Varying a minibinder against Comamonas FlgN

The target is the flagellar protein FlgN from Comamonas: MADAPAAPGAAPSLSTRQRWAAIAQGMQQDMTAYGHLCELLHTQFHAALRHDAEAMQEAAVQITAQVQWLEGTRKERGQHVRALLPAGAPLSMEAAFALLQAPLQQQLLGLWGQLEAQVQVCKAMNQRNCQLIMEQAEVMRAVIVGNAQPEIYAPL

The starting minibinder is: MKHLKKYLKLMRIQLELGVLLGDFIAKVRAGKSREEQKEAWKKVQEKAKELRDLIEEIKRLEAAD

Predicted structure:
């Protein structure tokens, strides 16, 4: 009887199938993006080792762009998952995947596991870069403070 | 992929620290004024603290998992 129009701001809505297709495509694109991010983090590491400020700046521009893109895709994925879950439900990829039937559930769980593995590689590389850069800053602080006591031949 | 948002933020902060540290070193090598060197060093110190604080926050969150 009532063919009410879709609510403003929600129309046109993506179908459930379209949202799952977007999530799957986004995860594949994220795999490539995290692979590229790992390459950039490797470049940053070696630029830091040789104190190459120009190479550090160039890497920073590229990594910033990739991270901004990944922040956007994470937010976009969350919006699709929110729409797939019941109203008020906590945001959870596990809860979202539970809505699927095999074989699609198994395919997306596999892709999600691959993406998580790639993210862990990038996380480990970034942790190493953080440690190197903080160590370099600590060396500079020690030199600045230690210049008040420069004698290496001081009596014990 | 818990805490991905904070992890991506960590990448941004470590990049900023690396750039600021490089800038400080370049100013020291170029013999820039003491005031310029102090200002650059202050930025390094502030960013290093920001990085350390976020690392500790992530550690606390991961330990609670």

All structures and effects described here are computed predictions, not measurements, and real binding may differ.

How does L8M/L51E change affinity, given that the binder's L8 rests on the target's V67, L70 and E71, and its L51 on the target's M134? It is predicted to lower it sharply, so the start remains the working design. M8 loses target V67, E51 only grazes target C130, and the binder shifts. A charge probably suits the greasy M134 site poorly, though either mutation could contribute.

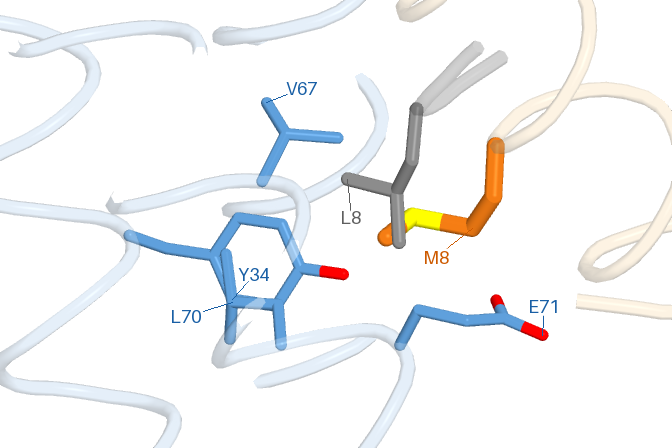
L8M, with the old side chain in gray, the new in orange, and target residues Y34, V67, L70 and E71 in blue. These views use one predicted model apiece and draw its polar contacts as dashes; only those that persist from model to model count as bonds in the text.

The binder's L17, in the first helix, lies against the target's I133. What is the binding outcome of L17K? A large predicted reduction, and leucine stays. The lysine meets target M134 instead and the binder moves, suggesting that this nonpolar stretch accommodates a charged tip badly.

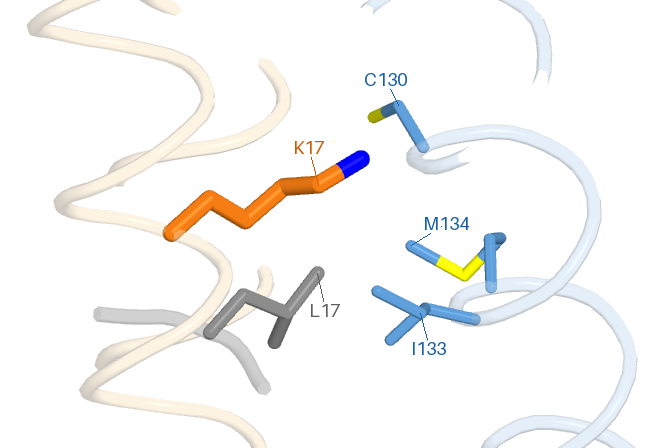
L17K beside target C130, I133 and M134.

At the binder's tip, M1 nestles among the target's W112, L115, E116 and V119. Is M1N an improvement over the working design? No, it is modelled as a big step backward and is dropped. Asparagine only brushes target W112 and E116, and is probably too short and polar for this largely hydrophobic patch.

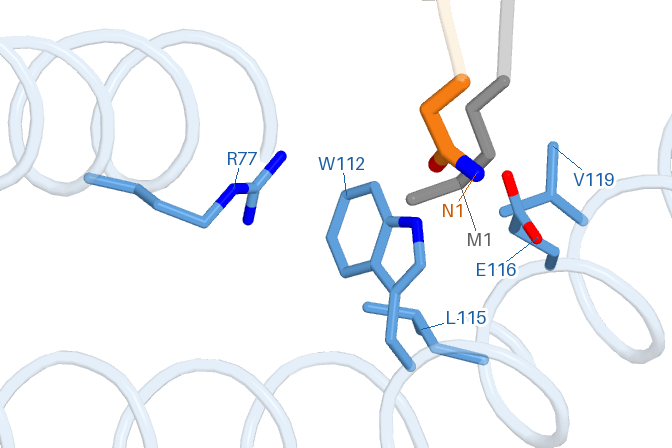
M1N beside target W112, L115, E116 and V119.

Binder M1 covers that patch, while M11 touches the target's L37, V67, C122 and N126. If M1L/M11L were the only difference, would binding remain the same? Yes, roughly, in the prediction, and both methionines stay. L1 keeps the same partners and adds a backbone hydrogen bond to target E116, while L11 meets target L41, V67 and N126. Both sites seem to accept another hydrophobic residue of similar size.

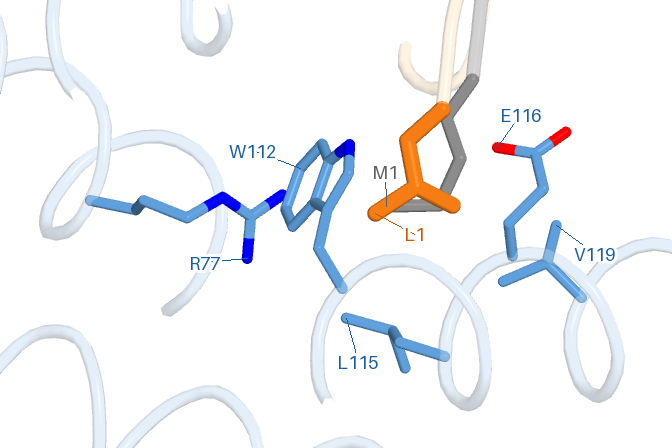
M1L beside target W112, L115, E116 and V119.

In the second helix, binder I55 only skims the target's M134. What impact does I55V have on binding strength? Predicted strength decreases, so isoleucine stays. Valine makes no lasting target contact, which suggests that reach matters even for this light touch.

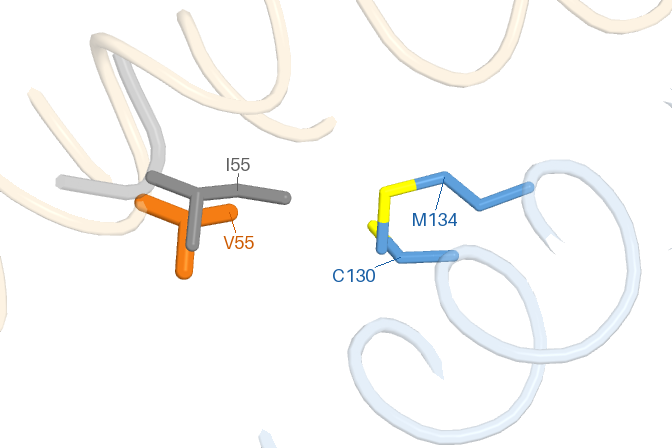
I55V near target C130 and M134.

Imagine a design differing only by L51G, at the binder leucine that leans on the target's M134. How would its affinity compare? It is expected to be much lower, and the mutation is set aside. Glycine merely grazes target L156, and the binder shifts. Lost hydrophobic packing is a likely cause, and glycine may also loosen the helix.

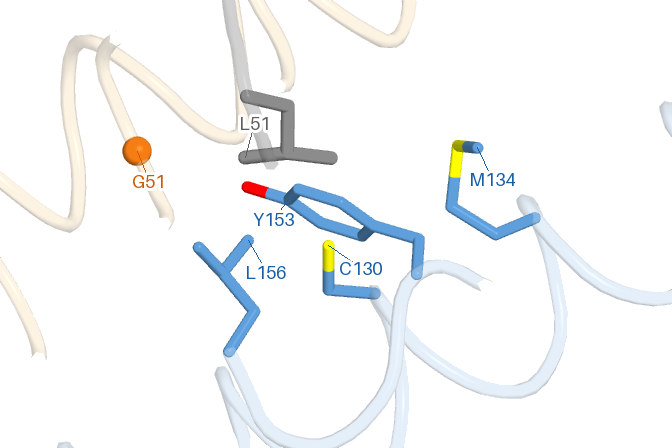
L51G with target C130, M134, Y153 and L156.

Binder L10 sits on the target's C130. How does L10Y change affinity? It is predicted to leave it about unchanged, so leucine stays. Tyrosine keeps that contact and adds target Q127, while binder Y7 loses its hydrogen bonds to the target backbone. The gains and losses may cancel.

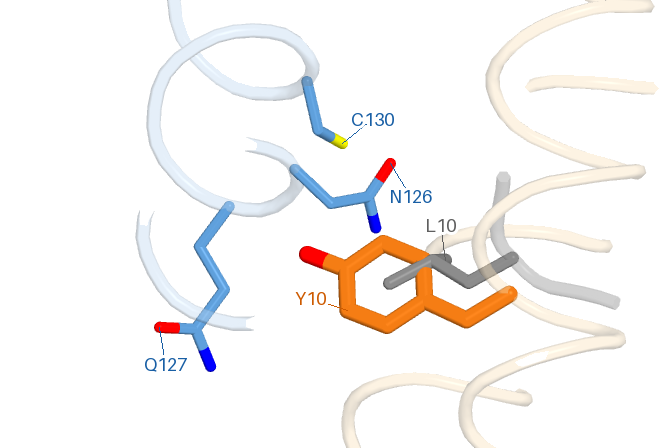
L10Y beside target N126, Q127 and C130.

Binder L4 lies along the target's R74, while binder E62 has no stable partner on the target. What is the binding outcome of L4H/E62R? A large computed reduction, and neither is kept. H4 still touches target R74 and R62 remains free, yet the binder shifts and its M1 loses target L115. The contacts do not reveal which mutation is responsible.

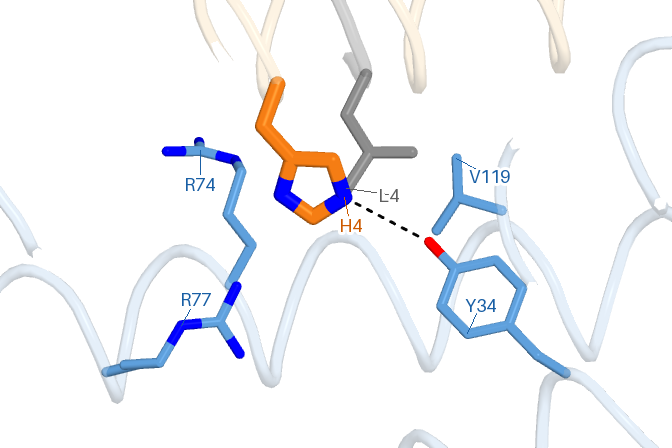
L4H with target Y34, R74, R77 and V119.

In the second helix, binder W41 presses against the target's M140, R141 and I144. Is W41Y an improvement for binding? Yes, a predicted improvement, and it joins the working design. Tyrosine preserves those contacts and adds a hydrogen bond to the backbone of target A137. The benefit plausibly comes from pairing an aromatic face with a well-placed hydroxyl.

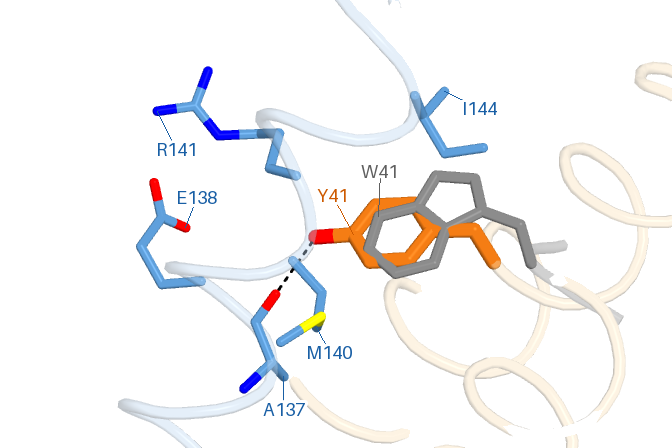
W41Y among target A137, M140, R141 and I144.

If L4M, at the binder leucine beside the target's R74, were the only difference from this working design, would binding remain the same? Yes, it is modelled as similar, and leucine stays. Methionine turns to target Y34 and V119, apparently trading one packing surface for another of similar value.

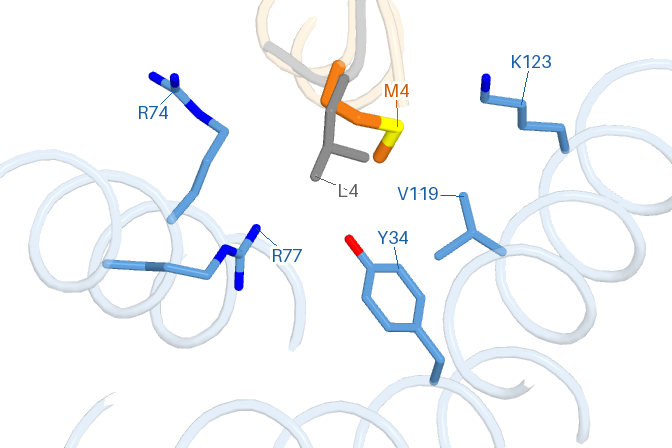
L4M with target Y34, R74 and V119.

Binder Y7 rests on the target's K123 and hydrogen bonds to its backbone. What impact does Y7V have? Predicted binding strength is essentially unaffected, and the mutation is not adopted. Valine still touches target K123 without the hydrogen bond, so neither that bond nor the ring seems essential.

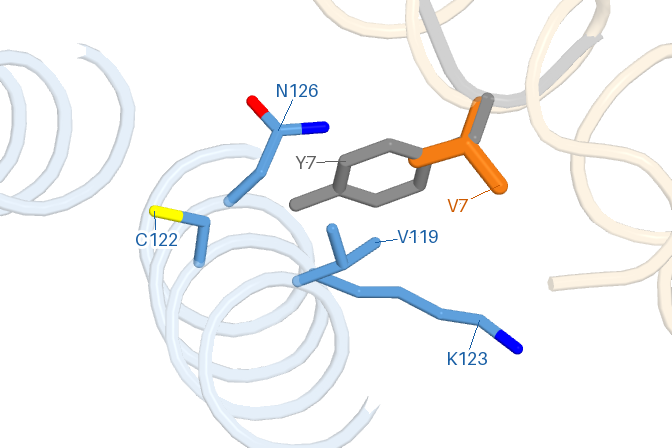
Y7V near target V119, C122, K123 and N126.

Binder L15 contacts the target's A60, I63 and T64, and binder R34 hydrogen bonds to the backbone of target V143 and I144. How would a design with L15K/R34V compare? Its expected affinity is comparable, and the working design stands. K15 keeps leucine's partners and hydrogen bonds to target T64, while V34 only skims target V145 and G146. Lysine's long carbon chain may stand in for leucine here.

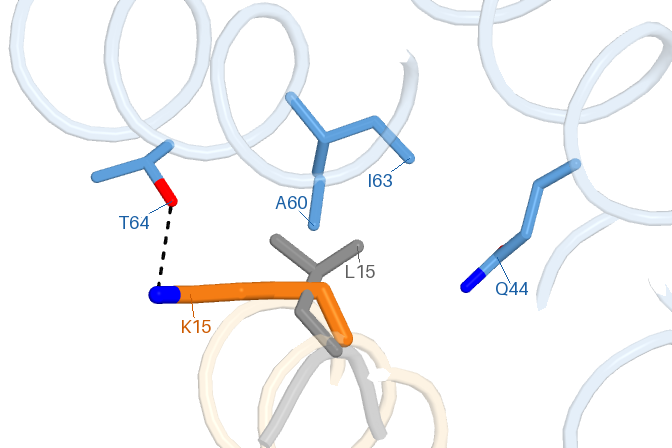
L15K beside target A60, I63 and T64.

Binder L51 now touches both C130 and M134 on the target. How does L51V change affinity? Very little, by prediction, so leucine stays. Valine holds both contacts. Together with the glutamate and glycine designs, this suggests that the site needs a hydrophobic side chain but allows some variation in size.

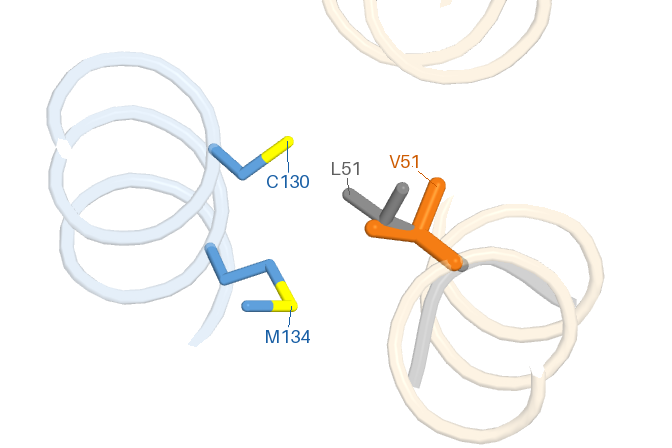
L51V beside target C130 and M134.

Binder R34 bonds to the target backbone at V143 and I144, while binder E62 still lacks a lasting contact. What is the binding outcome of R34V/E62D? A predicted reduction, so both are dropped. Neither new residue holds onto the target. The lost hydrogen bonds are an incomplete explanation, since R34V is tolerated alongside L15K. Either that lysine compensates or the shorter acid at 62 has a cost of its own, but these designs cannot say which.

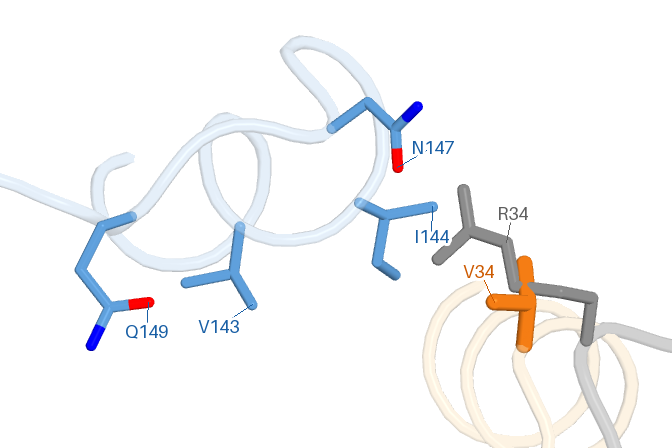
R34V with target V143, I144, N147 and Q149.

Binder Y7 meets the target's K123, and binder L15 covers target A60, I63 and T64. Is Y7E/L15A an improvement for binding? Yes, the prediction improves, and both mutations enter the working design. E7 forms a salt bridge with target K123, A15 still touches target A60 and I63, and binder L21 and I25 gain target M56 and A53, respectively. The charge pair may help, and alanine may let the helix settle differently, but neither is tested alone.

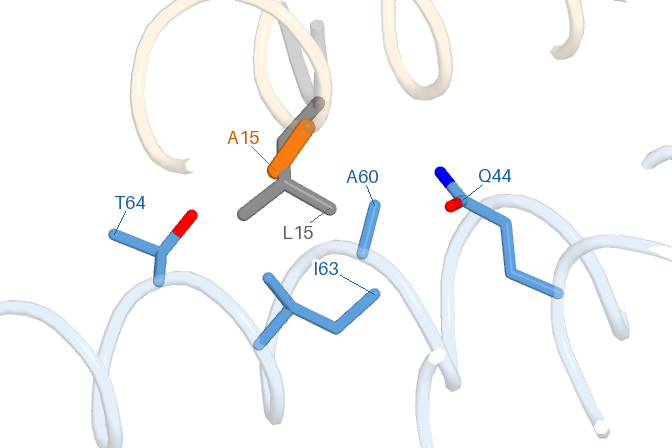
L15A beside target A60, I63 and T64.

Binder A26 hardly reaches the target's A53, while binder I55 now rests on target C130 and M134. How would a version with A26M/I55L compare? Its computed affinity is roughly unchanged, and neither is kept. M26 lies against target A53 and Q57, and L55 retains only target M134. Leucine may supply bulk that valine lacks at 55, though M26 could be masking a loss.

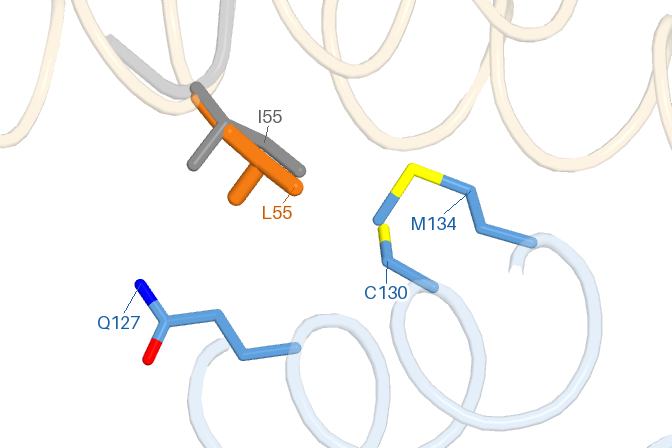
I55L near target Q127, C130 and M134.

Binder G22 makes only glancing contact with the target's A53 and M56. How does G22I change affinity? It is expected to leave it much the same, so glycine stays. Isoleucine fits against both and target Y153, but binder L21, I25 and R29 each give up a contact. Filling the space seems to come at its neighbours' expense.

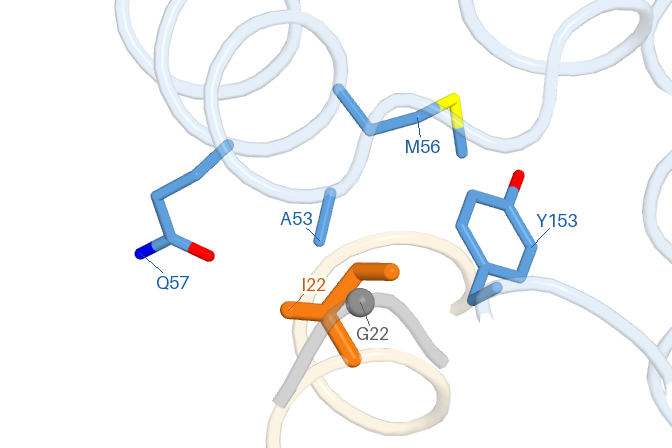
G22I among target A53, M56, Q57 and Y153.

Binder R34 now hydrogen bonds to the backbone of the target's I144. If R34E were the only difference, would binding remain the same? Yes, approximately, in the model, and arginine stays. Glutamate has no steady hold on the target, so the hydrogen bond appears dispensable.

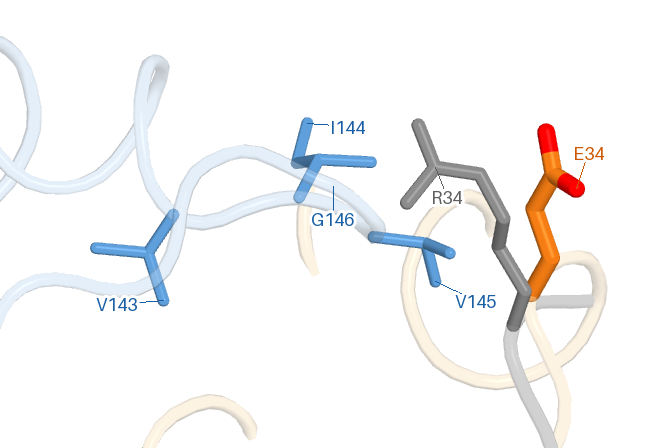
R34E near target V143, I144, V145 and G146.

The best design carries Y7E/L15A/W41Y and is predicted to bind far better than the start, with a confidently modelled interface: MKHLKKELKLMRIQAELGVLLGDFIAKVRAGKSREEQKEAYKKVQEKAKELRDLIEEIKRLEAAD

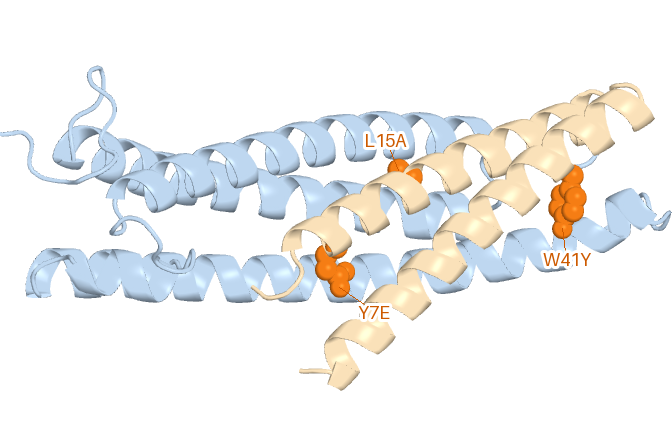
The final complex, with the target in pale blue, the binder in pale orange, and side chains that differ from the start as orange spheres.

Against this target, the predictions favor hydrophobic anchors spread along the binder: methionine or leucine at position 1 for the target's W112 patch, leucine at 17 for target I133, leucine or valine at 51 for target C130 and M134, and an isoleucine-sized residue nearby at 55. They prefer tyrosine to tryptophan at 41, where it packs around target M140 and bonds to the backbone of target A137. They also favor glutamate at 7, facing target K123, together with alanine at 15.

Binder positions 10, 22 and 34 tolerate some change, and added bulk at 10 or 22 brings no predicted gain. The predictions argue against polar or charged replacements for the hydrophobic anchors, glycine at 51 and valine at 55. Binder E62 also merits caution: it forms a salt bridge with target K123 in the best design, and both designs that alter it fare worse, although each carries another mutation.